The starting design is a 75-residue helical minibinder that lays its first and third helices against a mostly helical stretch of its target, epididymal secretory protein E1 from Tephritidae.

Target sequence: MHVKFFYLKLMYLCNVFWLTFTAAEPIDVQNASKEVYKRLLSLRTLPFEDCGSLYDVLYVSVSGCSAIPCQMARGSTVTVKVIFDDNGENTSYLRHNVRWIFNAIKTNAVITPDPCDDKKSCLLDESDGKSYLAEVFVTSTLPNIRGTMMWVAENASNVEVICFKIPIIVTTTKK

Starting binder: DEDPLDLFIDRMIRLVRRLGRGKISAEEFREEVEAAFSQYYDRMDDDDKEEAEDILREFLELAEFMREVLERARR

Backbone model:
Amino acid sequence: MHVKFFYLKLMYLCNVFWLTFTAAEPIDVQNASKEVYKRLLSLRTLPFEDCGSLYDVLYVSVSGCSAIPCQMARGSTVTVKVIFDDNGENTSYLRHNVRWIFNAIKTNAVITPDPCDDKKSCLLDESDGKSYLAEVFVTSTLPNIRGTMMWVAENASNVEVICFKIPIIVTTTKK
Amino acid sequence: DEDPLDLFIDRMIRLVRRLGRGKISAEEFREEVEAAFSQYYDRMDDDDKEEAEDILREFLELAEFMREVLERARR
Repeated sequence: MHVKFFYLKLMYLCNVFWLTFTAAEPIDVQNASKEVYKRLLSLRTLPFEDCGSLYDVLYVSVSGCSAIPCQMARGSTVTVKVIFDDNGENTSYLRHNVRWIFNAIKTNAVITPDPCDDKKSCLLDESDGKSYLAEVFVTSTLPNIRGTMMWVAENASNVEVICFKIPIIVTTTKK
Repeated sequence: DEDPLDLFIDRMIRLVRRLGRGKISAEEFREEVEAAFSQYYDRMDDDDKEEAEDILREFLELAEFMREVLERARR
């Protein structure tokens, strides 16, 4: 703990009136910082194709993938992180459906654990937007070709609020 | 191991979240932004240096805006 942090706490103990004004978060600052945050996310996100999301998908990452197409080793697990803006709906529930797509053939991916069945892994602090983490198993029987990972999430009203696609290439070697 | 511009942007993302949530002051934000810039800048190529300079400028403007807003709220 640095002297500045300790100094602020000491000020509260000695002068309650003055200390009540030291941690202001005016709405103007929150709005400005949110716009900068979204711009930075757009610089760091893995490029993805939005397929009709009603929410604003701000950021997607896949573990071990720094550029598309993501190399996916059969039998491995990848971690996917998504940051989104629910446009003020205060979403607390998403039902996920993830599919592998190869030459128009679709097959379901296994998500382990389901991000929203266990709230420990589903939602982060909502003041800046919402996020989720999921582990996706790269099915051992997938063909060694280029394809797409398609991610759909529905809200409690069965509306597809998130839809994005990531180009992939399936391999037999880890990484 | 990672691209120094990417590392810089990642740290800036964390700083702007802390600023918007009131976890750090405008002065602390400016200090941390300048520290992050100094840490990574010399390792960047020329194109990345230009982008990092643009990002730095935007963040220092945000820090100054925050200072002005808070000063007006005290009047």

Binder helix 1 runs along the target's Ser33, Val36, Tyr37, Leu40, Leu43 and Arg44, with salt bridges at both ends. Helix 3 covers target residues from Asp28 to Leu40. All structures and effects on binding here are computed estimates, and none has been measured. Each trial edits the parent, meaning the best binder so far.

Trial 1 changes isoleucine 13 to leucine and valine 69 to phenylalanine. Ile13 rests against the target's Tyr37, Leu40 and Arg44, and Val69 against its Val29. Predicted binding is diminished, and the variant has no reliable placement on the target. Altered branching at 13 or added bulk at 69 could spoil the fit, but the two cannot be separated.

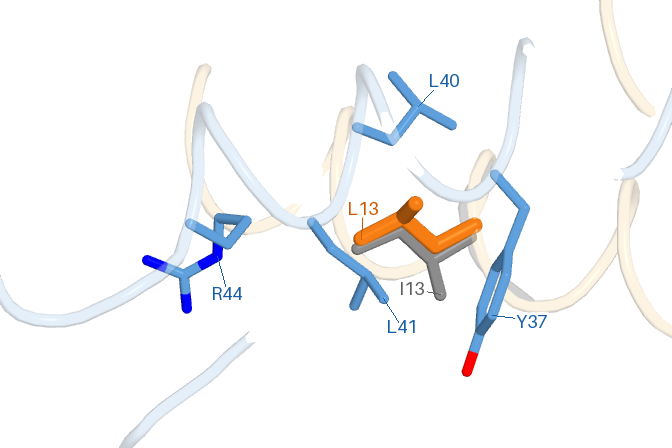
Isoleucine 13 to leucine near target Tyr37, Leu40 and Arg44, with the old side chain gray, the new one orange and target residues blue. The close-ups each come from a single predicted structure, whose polar contacts are dashed; the text goes by what most predictions agree on, which may be fewer bonds.

Trial 2 changes arginine 21, which forms a salt bridge with the target's Asp125, to asparagine. Incorporating it is expected to leave affinity about the same. Asn21 only grazes target Ser127, so the bridge to this loop seems dispensable.

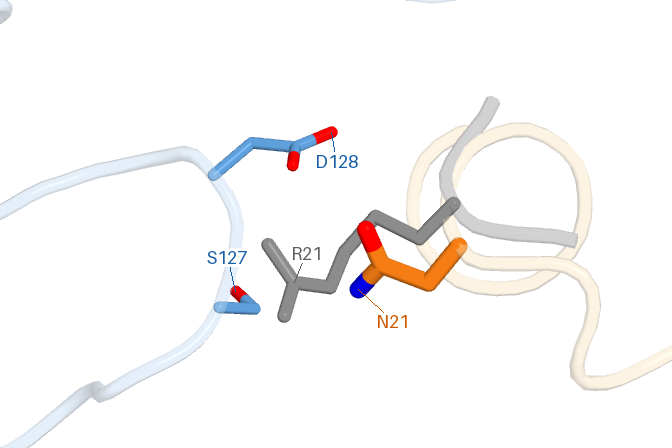
Arginine 21 to asparagine beside target Ser127 and Asp128.

Trial 3 changes arginine 21 to lysine and glutamate 58 to serine. Arg21 pairs with target Asp125, while Glu58 lies against target Val36 and pairs with Arg39. The variant's modelled hold is weaker, and its position is uncertain. Since position 21 tolerates asparagine, the likelier cause is serine's lack of the reach and charge needed to meet Arg39.

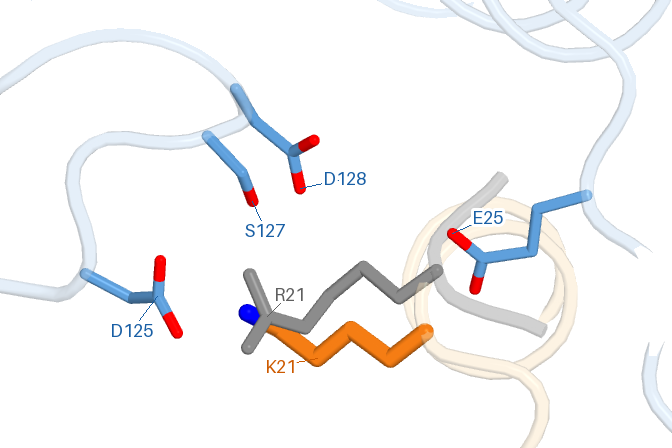
Arginine 21 to lysine near target Asp125, Ser127 and Asp128.

Trial 4 changes isoleucine 9, which contacts the target's Leu43 and Arg44, to valine. The variant shows poorer predicted binding. No dependable pose emerges, but a side chain one carbon shorter may leave this hydrophobic contact underfilled.

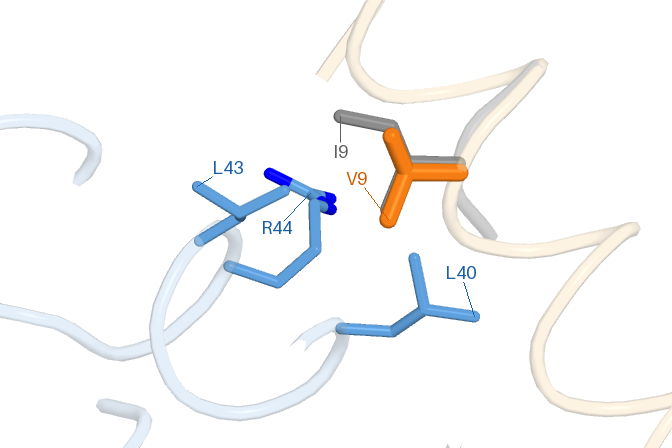
Isoleucine 9 to valine near target Leu40, Leu43 and Arg44.

Trial 5 changes aspartate 10, a salt-bridge partner of target Arg44, to glutamine. The computed outcome is a binder likely looser than the parent, with no settled pose. Glutamine can form hydrogen bonds but is neutral, which suggests that the negative charge matters here.

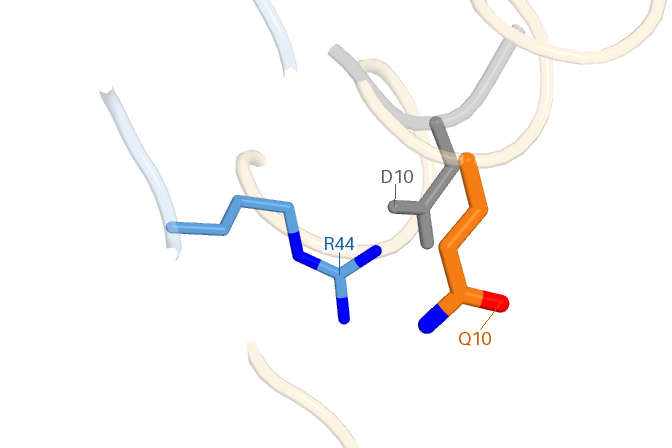
Aspartate 10 to glutamine beside target Arg44.

Trial 6 examines glycine 20 to arginine, where the glycine just brushes the target's Gln30 and Ser33. Predicted binding is enhanced. Arg20 hydrogen-bonds to both, including the Gln30 backbone, and lies along target Ser33, Lys34 and Tyr37. Its long stem and polar tip probably fill space that glycine leaves empty, and it also suits a helix better. Although binder Val16 loses target Val36 and binder Arg17 comes near the like-charged target Lys81, this variant becomes the parent.

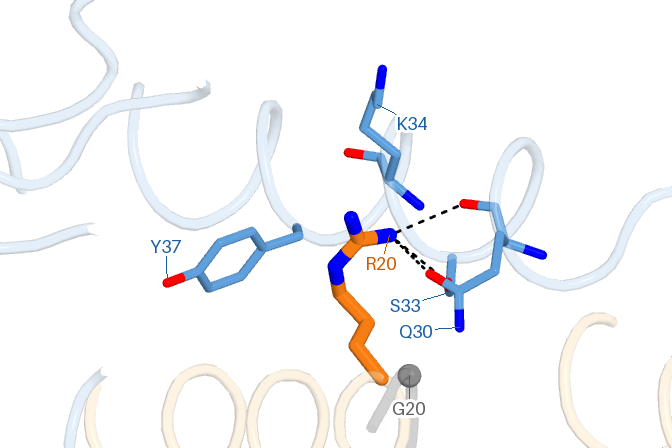
Glycine 20 to arginine among target Gln30, Ser33, Lys34 and Tyr37.

Trial 7 changes arginine 17 to alanine. In the new parent, Arg17 hydrogen-bonds to target Tyr37 and sits close to Lys81. The edit is not expected to alter affinity appreciably. Ala17 makes only glancing contact with target Tyr37 and Glu126, the pose shifts, and binder Ile9 and Ile55 leave target Leu40. Relief of charge repulsion may offset these losses.

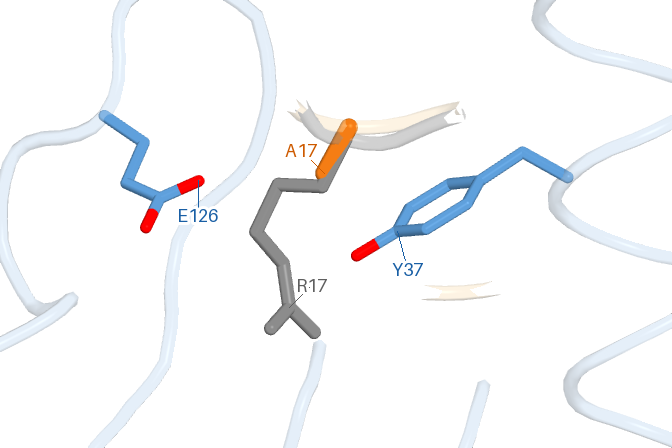
Arginine 17 to alanine near target Tyr37 and Glu126.

Trial 8 changes the same arginine 17 to isoleucine, again removing the hydrogen bond to target Tyr37. The modelled hold is much weaker. The binder adopts a different pose, with Ile17 against target Leu58, Asp85 and Gly129. As alanine is tolerated, the trouble is probably the branched hydrophobic side chain more than the missing arginine.

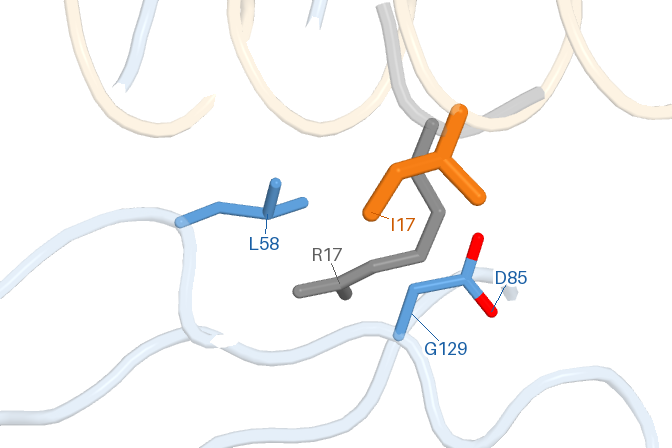
Arginine 17 to isoleucine with target Leu58, Asp85 and Gly129.

Trial 9 changes valine 16 to serine and phenylalanine 65 to leucine. Val16 contacts target Tyr37, and Phe65 contacts target Asp28 and Val29. The variant shows much poorer predicted binding and cannot be placed with confidence. Both edits shrink a hydrophobic side chain, and serine adds a hydroxyl where it may be poorly satisfied, but this trial alone cannot assign the loss.

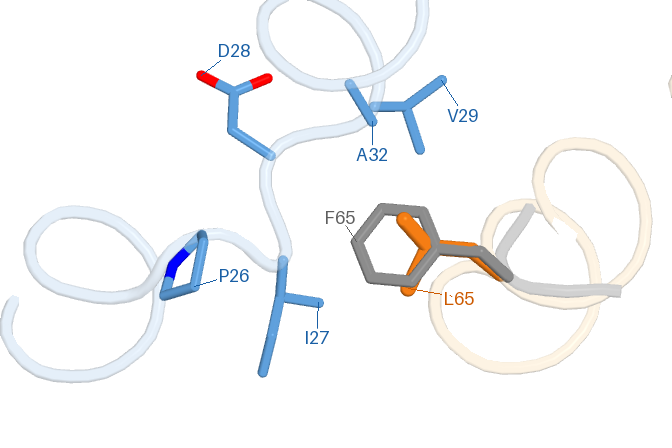
Phenylalanine 65 to leucine near target Asp28, Val29 and Ala32.

Trial 10 changes arginine 17 to tyrosine and arginine 20 to serine. Both arginines meet target Tyr37, and Arg20 also hydrogen-bonds to Gln30 and Ser33. The computed outcome is a far looser binder with no trustworthy pose. Serine is presumably too short to replace Arg20, and a ring at 17 may add crowding.

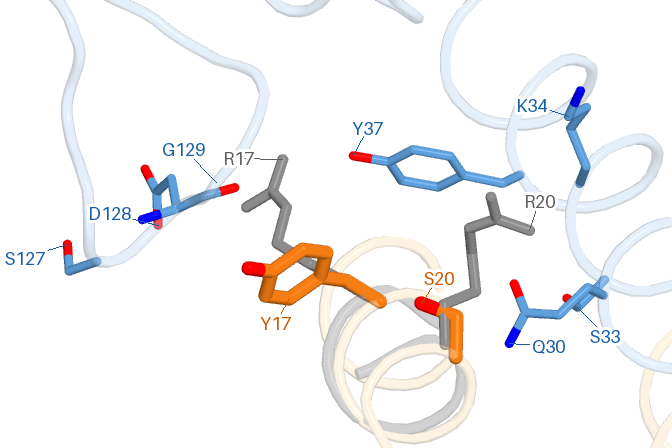
Arginine 17 to tyrosine and arginine 20 to serine near target Gln30, Ser33, Tyr37 and Asp128.

Trial 11 examines arginine 17 to glutamine with arginine 20 to glutamate, at the same contacts around target Gln30, Ser33 and Tyr37. Predicted binding is greatly diminished, and the placement is unresolved. Glutamate cannot donate a hydrogen bond to the Gln30 backbone, a plausible cause, though Gln17 may contribute.

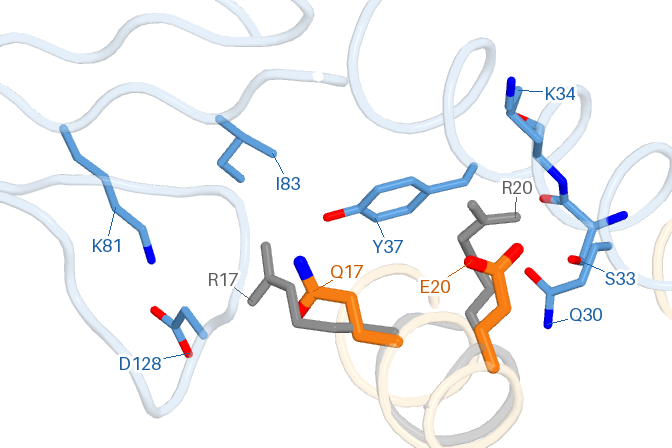
Arginine 17 to glutamine and arginine 20 to glutamate near target Gln30, Ser33, Lys34 and Tyr37.

Trial 12 changes arginine 21, now resting against target Asp128, to serine. Incorporating it should leave predicted affinity roughly where it is. Ser21 skims target Ser127, as asparagine does, again suggesting that this position adds little.

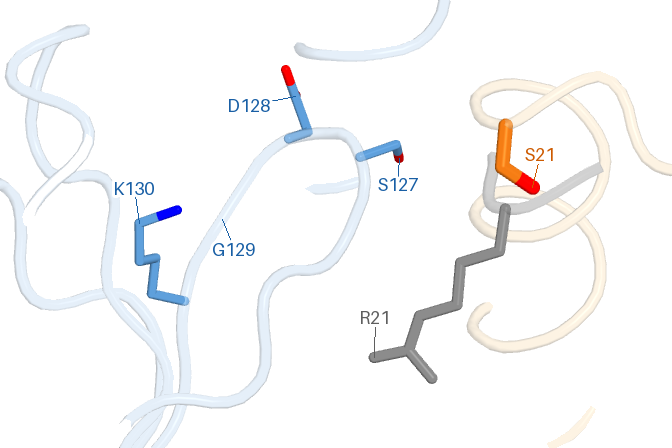
Arginine 21 to serine beside target Ser127 and Asp128.

Trial 13 changes methionine 66, which lies against target Val29, to glutamine. The modelled hold is weaker. Gln66 keeps that contact and binder Arg20 gains a salt bridge to target Asp128, but binder Ile9 and Ile55 lose target Leu40. A polar amide is probably a poorer neighbor for valine than methionine is.

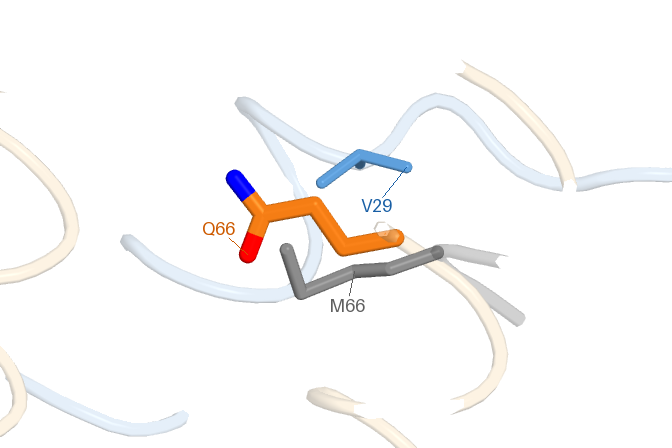
Methionine 66 to glutamine beside target Val29.

Trial 14 changes arginine 21 to lysine and phenylalanine 65 to leucine. Arg21 contacts target Asp128, and Phe65 contacts target Asp28 and Val29. The variant shows much better predicted binding and becomes the parent. Lys21 scarcely reaches target Ser127, Leu65 keeps Val29 but not Asp28, and binder Val69 loses Val29. These contacts do not explain the gain. Leucine may fit more comfortably than the ring, but neither edit is tested alone. Their success together does point toward the serines at 58 and 16 as the liabilities in trials 3 and 9.

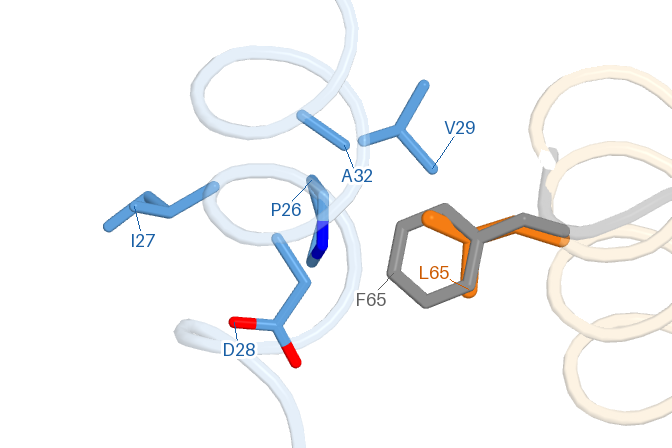
Phenylalanine 65 to leucine beside target Asp28, Val29 and Ala32.

Trial 15 changes arginine 20 to aspartate and leucine 62 to tyrosine. Arg20 spans target Gln30, Ser33, Lys34 and Tyr37, while Leu62 sits against target Ala32, Ser33 and Val36. The computed outcome is a binder far looser than the parent, without a credible pose. Aspartate lacks arginine's reach and hydrogen-bond donors, and tyrosine may be too large for its site. Either could be responsible.

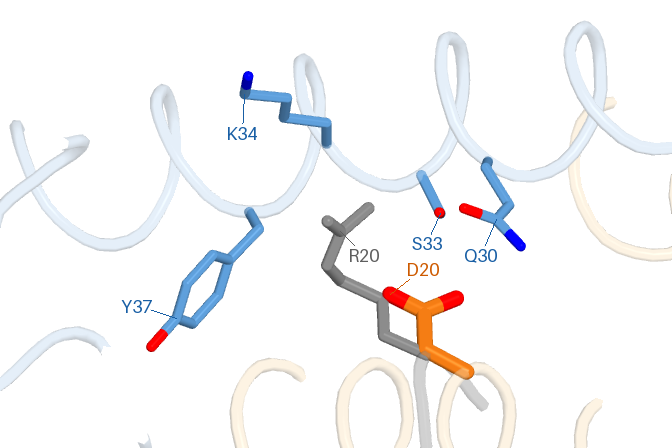
Arginine 20 to aspartate near target Gln30, Ser33, Lys34 and Tyr37.

The best design overall comes from trial 14 and carries glycine 20 to arginine, arginine 21 to lysine and phenylalanine 65 to leucine. Its interface is confidently modelled, and it is predicted to bind far better than the start.

Final binder: DEDPLDLFIDRMIRLVRRLRKGKISAEEFREEVEAAFSQYYDRMDDDDKEEAEDILREFLELAELMREVLERARR

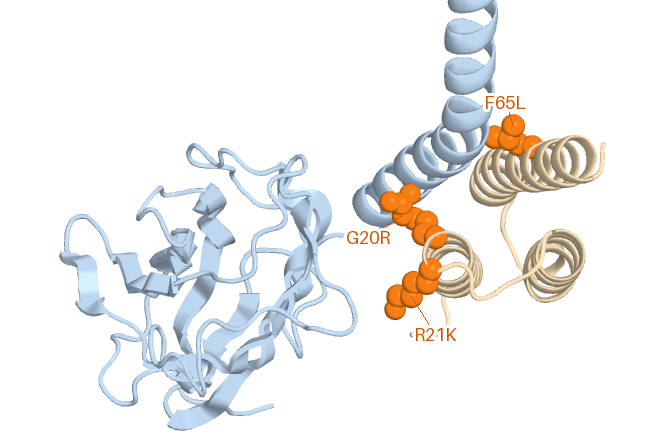
The final complex, with the target pale blue, the binder pale orange and side chains that differ from the start as orange spheres.

Against this target, the predictions favor a well-fitted hydrophobic strip with charged and polar contacts along its edges. Binder Ile9, Ile13, Ile55 and Phe59 gather around target Leu40, Val16 meets Ser33 and Tyr37, Leu62 covers Ala32 and Val36, and Leu65 and Met66 meet Val29. Single edits support keeping isoleucine at 9 and methionine at 66, while the other choices rest on paired edits or contacts alone.

At the edges, the predictions favor a long hydrogen-bond donor at binder position 20, with arginine reaching target Gln30 and Ser33. They also favor acids facing the target's arginines: Asp10 toward Arg44 and, less certainly, Glu58 toward Arg39. Binder Asp6, Glu51 and Arg72 add untested salt bridges to target Arg44, Arg39 and Glu25, respectively. Position 21 accepts varied polar residues, and position 17 accepts arginine or alanine. The changes to avoid are isoleucine at 17, a shorter side chain at 9, loss of the charge at 10, polar residues in the hydrophobic strip and, on the evidence of paired edits, short or acidic replacements for Arg20.